User: The target is ribosomal silencing factor RsfS from Lachnospiraceae.

Target sequence: MEKEESRKLAAIAVGALEDKLGRDIKVIEIDEISPLADYFVIATGRNVNQTDAMVEATMEAAEKAGFSPDHIEGHKNGNWTLIDFKGVVVHVFDEEARGFYDLDRIWKDGKQIEPDEL

Starting nanobody, numbered sequentially: EVQLVESGGGQVETGGSLRLSCQASGSTSSIMLIAWFRQRPGKEREFVATIYIETGLTTYGSSVKGRFTISRDNAKSTVYLQMNSLKPEDTAVYYCYAALNYGNSWGQGTQVTVSS

Here is the predicted structure of the unmutated complex.
């Protein structure tokens, strides 16, 4: 996947997550720290119903734009779902999981991009 | 529950190499990613490298990119950190960390000492 396509997909994912009222949405440009992906998109939902809706909306929006996930994995009780589109990896957490993992330290060397600047 | 045991630490000269291992046991199918962190003397714990278990996606801290490589065995129960071109500033306790689909786990740490 070209980086230009990855940026378009990241913007599509952000839009879908915002549409389902996702919170604390972050975009991290990771191409300088990872050989396989260009962007992480990270969002938080309040509960399993919302995180499921966020994941479904993201996959629907991506498919309409011609992108299919390579891999989907995670816990179906809503605490953490990973959607791997190759150039973009989307992480959806509930509030407890978002604060529980040391994500800020894991991804701090990536370039944070404001979601509205995509 | 997941248990993590690090090994492979030791003393090495500047420019040398070490390979750390992190053996995971228990409910290992719940592991989403494994990461290495390190804590240098007098510093806070800092990120080194991550591998996502099912996808094989890797990320690296900027201070180690190009020198360190994270990988996993075929059974996905052991994660390695190959550390090349070691520098004195790489001296630290290295910790293995597993992010589970519900919870996390830390290893006990292994000391790496890089001498001039």
């Amino acid at each position: 996947m070209e980086k230009e396509e990855s940026r378009k997909l990241a913007a599509i994912a952000v839009g879908a997550l915002e549409d389902k009222l996702g919170r604390d949405i972050k975009v991290i440009e990771i191409d300088e720290i990872s050989p396989l992906a260009d962007y992480f998109v990270i969002a938080t939902g309040r509960n399993v119903n919302q995180t499921d809706a966020m994941v479904e909306a993201t996959m629907e929006a991506a498919e309409k734009a011609g992108f299919s996930p390579d891999h989907i994995e995670g816990h179906k009780n809503g605490n953490w779902t990973l959607i791997d589109f190759k150039g973009v990896v989307v992480h959806v957490f509930d509030e407890e999981a978002r604060g529980f993992y040391d994500l800020d330290r894991i991804w701090k060397d990536g370039k944070q991009i404001e979601p509205d600047e995509l | 529950e997941v248990q993590l045991v690090e090994s492979g630490g030791g003393q090495v000269e500047t420019g040398g190499s070490l390979r750390l291992s992190c053996q995971a046991s228990g409910s290992t199918s719940s592991i989403m990613l494994i990461a290495w962190f390190r804590q240098r003397p007098g510093k806070e714990r800092e990120f080194v490298a991550t591998i996502y278990i099912e996808t094989g996606l890797t990320t690296y801290g900027s201070s180690v990119k190009g020198r360190f490589t994270i990988s996993r065995d075929n059974a996905k129960s052991t994660v390695y950190l190959q550390m090349n071109s070691l520098k004195p500033e790489d001296t630290a306790v290295y910790y293995c960390y597993a992010a589970l689909n519900y919870g996390n786990s830390w290893g006990q740490g292994t000391q790496v000492t890089v001498s001039s």

All structures and binding effects here are computed predictions, and none are measured.

Do Y52A, T58N and L100F together push the binder's affinity up or down?

Expert: Far down, by prediction, with no reliable binding pose. In the parent sequence, CDR2's Y52 lies against target F40, L82 and H91 and hydrogen-bonds to H91, while T58 and CDR3's L100 bond through their backbones. Losing the tyrosine ring is a plausible cause, but it isn't isolated.

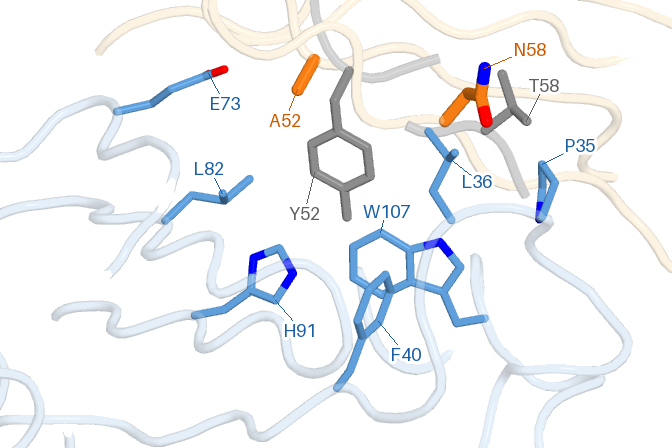
Y52A and T58N near target P35, F40, L82 and H91, with old side chains gray, new ones orange and target residues blue. These views use one predicted model apiece and draw its polar contacts as dashes; the discussion ignores those that don't recur across predictions.

User: Does A99N with Y102S improve binding, or is it a liability?

Expert: It's a major predicted liability, again without a dependable pose. In CDR3, A99 nestles against target W80 and Y101, and Y102 rests on target N79. A larger, polar group between those rings may fit badly, though the missing tyrosine could also matter.

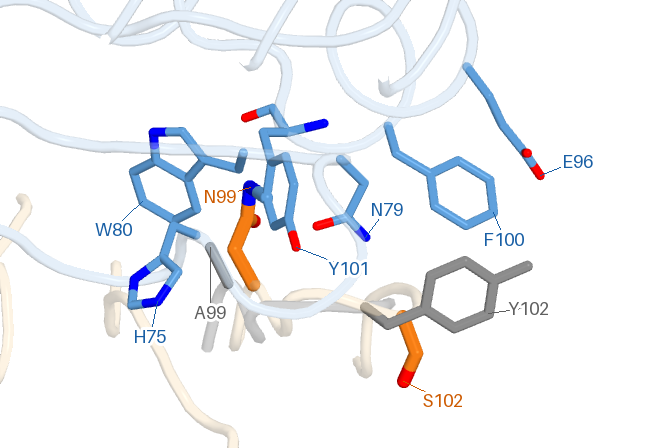
A99N and Y102S near target N79, W80 and Y101.

User: Briefly: M32K, T58L, Y102H and binding?

Expert: They impair it in the model. In CDR1, K32 keeps methionine's contact with target W80 and bonds to its backbone, but leaves target E73. L58 adds contact with target P35, while H102 only grazes target N79, where tyrosine rested. The losses seem to outweigh the gains.

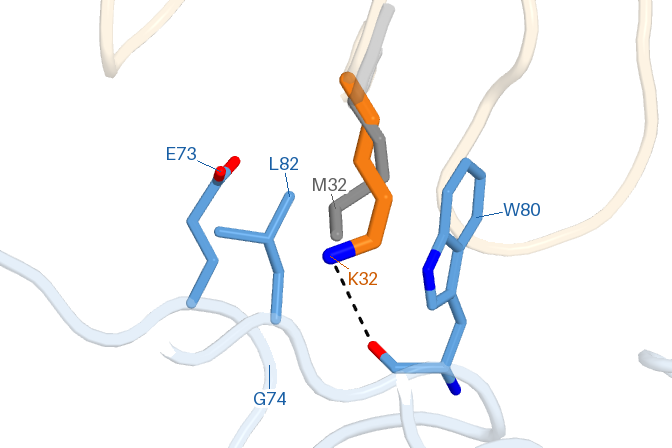
M32K near target E73 and W80.

User: Which way do A99T and Y102F move affinity?

Expert: Sharply down, the prediction says, and no convincing pose emerges. Branched threonine may crowd alanine's place against target W80 and Y101, but Y102F removes a hydroxyl at the same time, so the cause is unsettled.

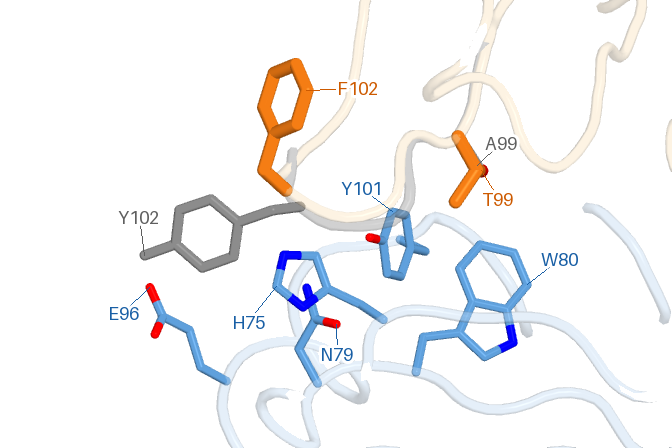
A99T and Y102F, overlaid on the parent sequence's pose, near target N79, W80 and Y101.

User: Are T55H, T58W and T59F a help or a liability?

Expert: They improve predicted binding, and all carry into the new parent sequence. In CDR2, H55 trades target H71 for L36 while keeping D84. W58 retains its backbone bond to target S34 and covers P35 and L36. F59 adds target I33, I106 and W107 to threonine's S34 and F40. Some hydrogen bonds disappear, and binder Y52 switches its bond from target H91 to W107. Larger rings probably bury this greasy surface better, though the credit is shared.

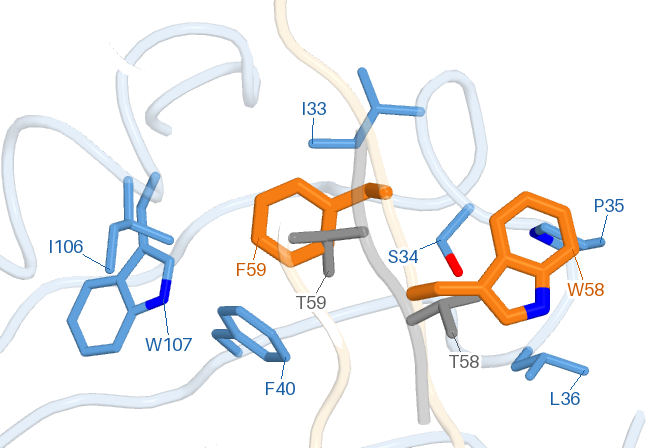
T59F and T58W near target I33, P35, L36, F40, I106 and W107.

User: F59Q with Y102F, and binding?

Expert: Greatly impaired, as modelled. Q59 bonds to the backbone of target I106 but loses phenylalanine's packing with S34, F40 and I106. Binder F102 lacks the earlier backbone bond to target Y101 and only brushes it. A polar amide likely suits the hydrophobic patch poorly, but either mutation could contribute.

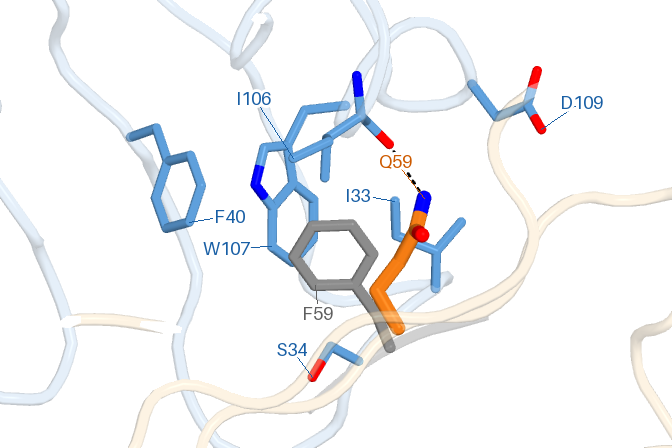
F59Q near target I33, F40, I106 and W107.

User: I'd welcome your opinion on whether E54G pushes affinity up or down.

Expert: Up, by prediction, so it joins the parent sequence. The CDR2 glutamate sat against target H71 and E73, which glycine hardly reaches. Removing an acid from beside E73 may relieve repulsion, or glycine may let the loop turn more easily.

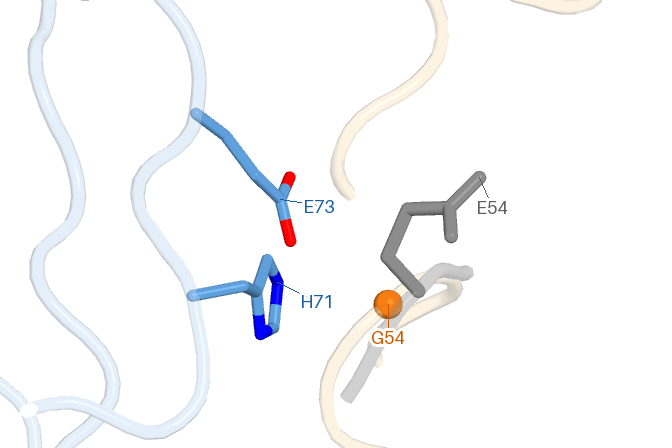
E54G near target H71 and E73.

User: Does A99L improve binding, or is it a liability?

Expert: It's a severe liability in the model, leaving no trustworthy pose. This time position 99 changes alone. Since asparagine and threonine variants also fare badly, the space against target W80 and Y101 probably fits little more than a methyl group.

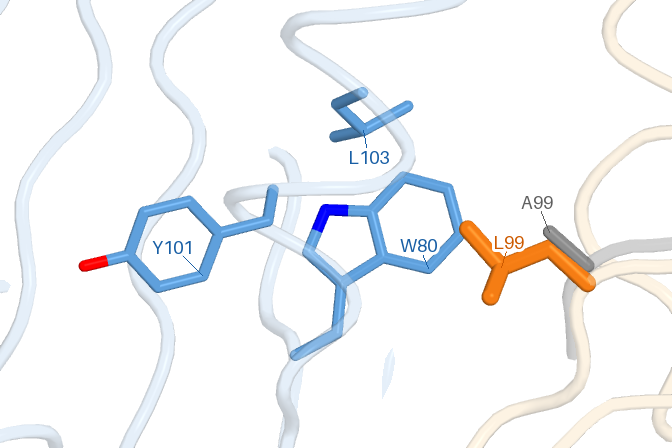
A99L near target W80, Y101 and L103.

User: Briefly: L100Y with N104H, and binding?

Expert: Predicted to improve it, and both enter the parent sequence. In CDR3, Y100 keeps leucine's backbone bond to target Y101, and H104 lies against target F100 and Y101, as asparagine did. Elsewhere, binder H55 gains target K86 and W58 regains L36. Histidine may suit its aromatic neighbors, but the unchanged local contacts don't explain the gain.

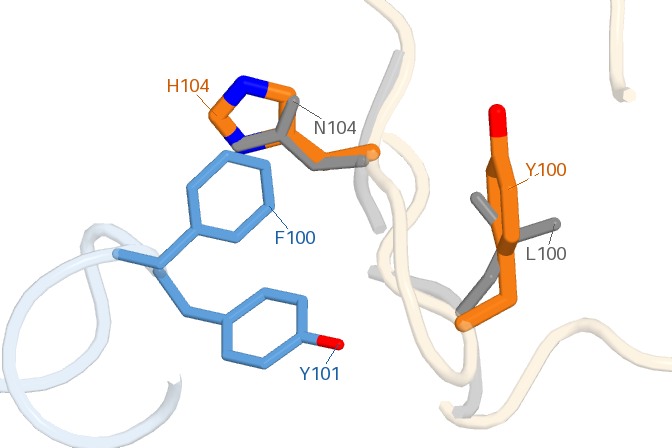
N104H and L100Y near target F100 and Y101.

User: Do L57M, Y97S and N101D raise affinity or lower it?

Expert: They lower it steeply in the prediction. In CDR2, M57 keeps target L36 but swaps F40 for V89. In CDR3, S97 loses tyrosine's bond to the backbone of target D102, and D101 loses asparagine's bonds to the backbones of target N79 and W80. Aspartate's side chain cannot donate hydrogen bonds, which may account for part of the drop.

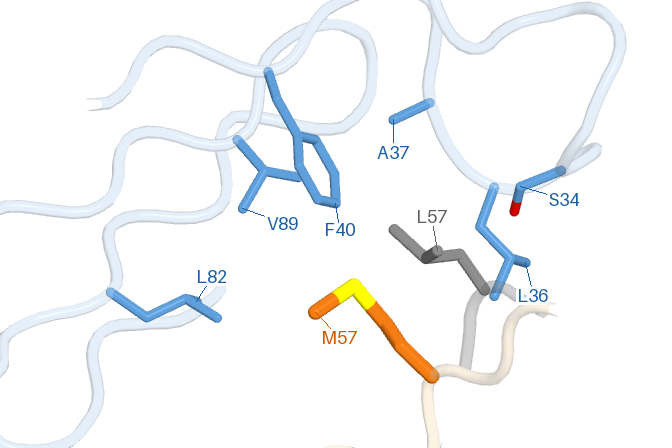
L57M near target L36, F40 and V89.

User: Is Y52V an asset or a liability?

Expert: A predicted liability. Tyrosine spans target F40, L82 and H91 and bonds to W107, whereas valine just skims L82. Being hydrophobic is apparently insufficient here without the ring's reach or its hydroxyl.

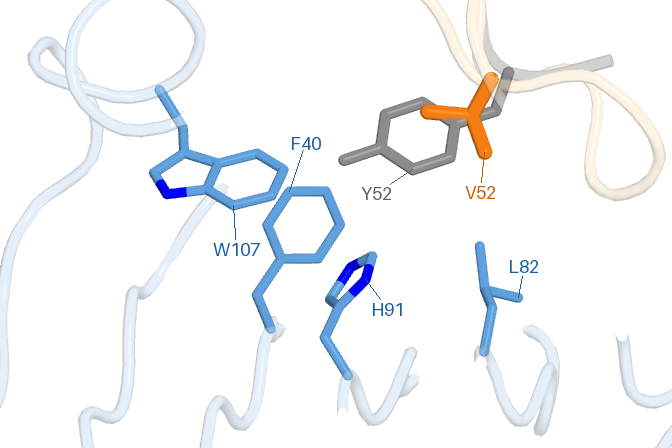
Y52V near target F40, L82, H91 and W107.

User: And M32V's effect on binding?

Expert: It's expected to impair it heavily. Valine still touches target W80, as methionine does, and binder H55 loses target V89. Those contacts don't explain so large a drop, though a short, branched side chain may cover the tryptophan less well.

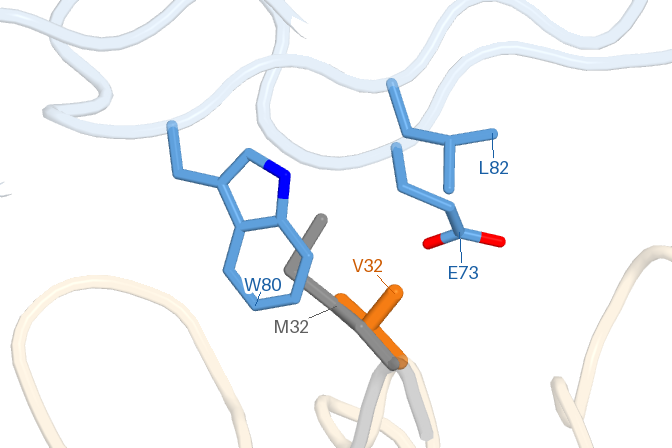
M32V near target E73, W80 and L82.

User: Do M32R and H55A send affinity up or down?

Expert: Down, in the model. R32 keeps target W80, bonds to its backbone and forms a salt bridge with E73. A55 gives up histidine's packing on target L36, D84, K86 and V89 and its bond to the K86 backbone. That loss may outweigh the salt bridge, but arginine itself could be costly.

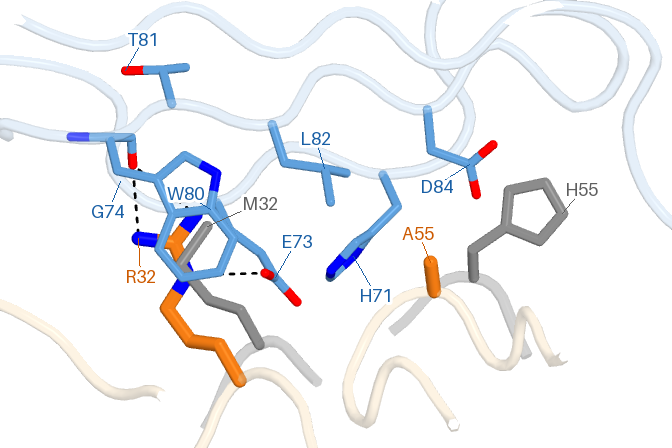
H55A and M32R near target H71, E73, W80 and D84.

User: Does G56D help binding, or is it a liability?

Expert: It's a large predicted liability. Both glycine and aspartate scarcely meet target L36, but the neighboring binder H55 loses target L36 and K86. Glycine may permit a CDR2 turn that holds the histidine in place.

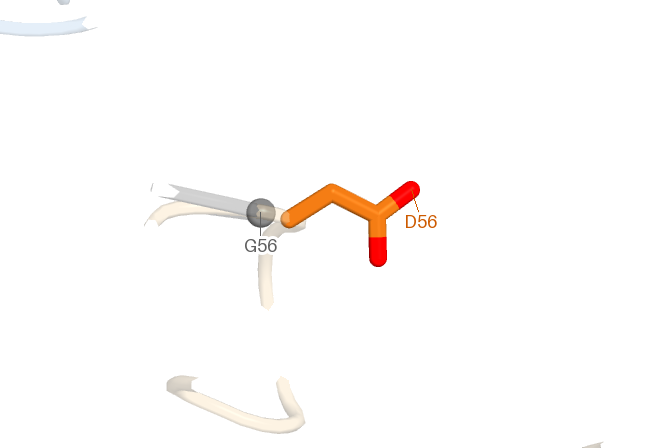
G56D, with no target residue close enough to be drawn.

User: Briefly: Y52R, Y100R, N101D and binding?

Expert: They badly impair predicted binding, and no credible pose remains. Arginine brings charge to the largely hydrophobic site at target F40 and L82, and aspartate replaces the amide that bonded to the N79 and W80 backbones. Y100 bonded to target Y101 through its backbone, so that mutation's role is less clear. None is isolated.

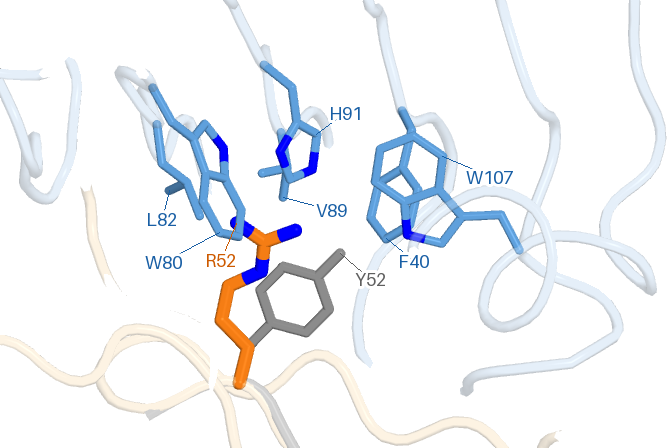
Y52R, overlaid on the parent sequence's pose, near target F40, L82, H91 and W107.

User: Which way does Y97I push affinity?

Expert: Far down, as computed. Isoleucine loses tyrosine's bond to the backbone of target D102 and makes no lasting contact. Binder N101 also loses its bonds to target N79 and W80, suggesting that Y97 helps position CDR3, consistent with the earlier serine variant.

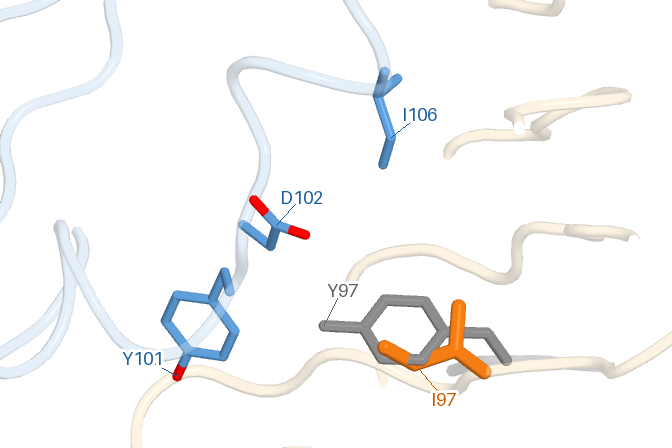
Y97I near target Y101, D102 and I106.

User: Which design comes out best overall?

Expert: The parent sequence carrying E54G, T55H, T58W, T59F, L100Y and N104H. It is predicted to bind far better than the starting nanobody, with a confidently modelled interface.

Final sequence: EVQLVESGGGQVETGGSLRLSCQASGSTSSIMLIAWFRQRPGKEREFVATIYIGHGLWFYGSSVKGRFTISRDNAKSTVYLQMNSLKPEDTAVYYCYAAYNYGHSWGQGTQVTVSS

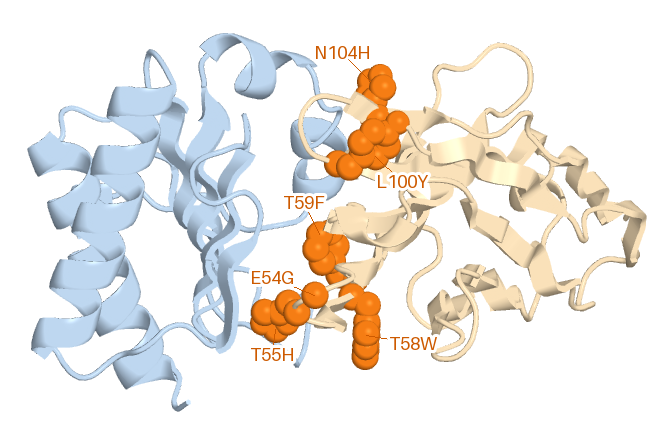
The final complex, with the target pale blue, the binder pale orange and side chains that differ from the start as orange spheres.

User: What does this target want from a binder?

Expert: The predictions favor broad CDR2 coverage of the target's hydrophobic surface around I33, P35, L36, F40, L82 and I106. That means tyrosine at binder position 52 and, on evidence from combined mutations, histidine at 55, leucine at 57, tryptophan at 58 and phenylalanine at 59. Glycine is favored over an acid at both 54 and 56.

Around target W80 and Y101, they favor methionine at binder 32 and tiny alanine at 99, with Y97, N101 and Y102 hydrogen-bonding to the target's backbone. Binder Y100 and H104 are favored as a pair, and framework F37 and F47 rest against target I106.

They argue against enlarging binder position 99, shortening 32, or removing the tyrosines at 52 and 97. Less firmly, they disfavor a polar residue at 59, aspartate at 101 and replacing Y102.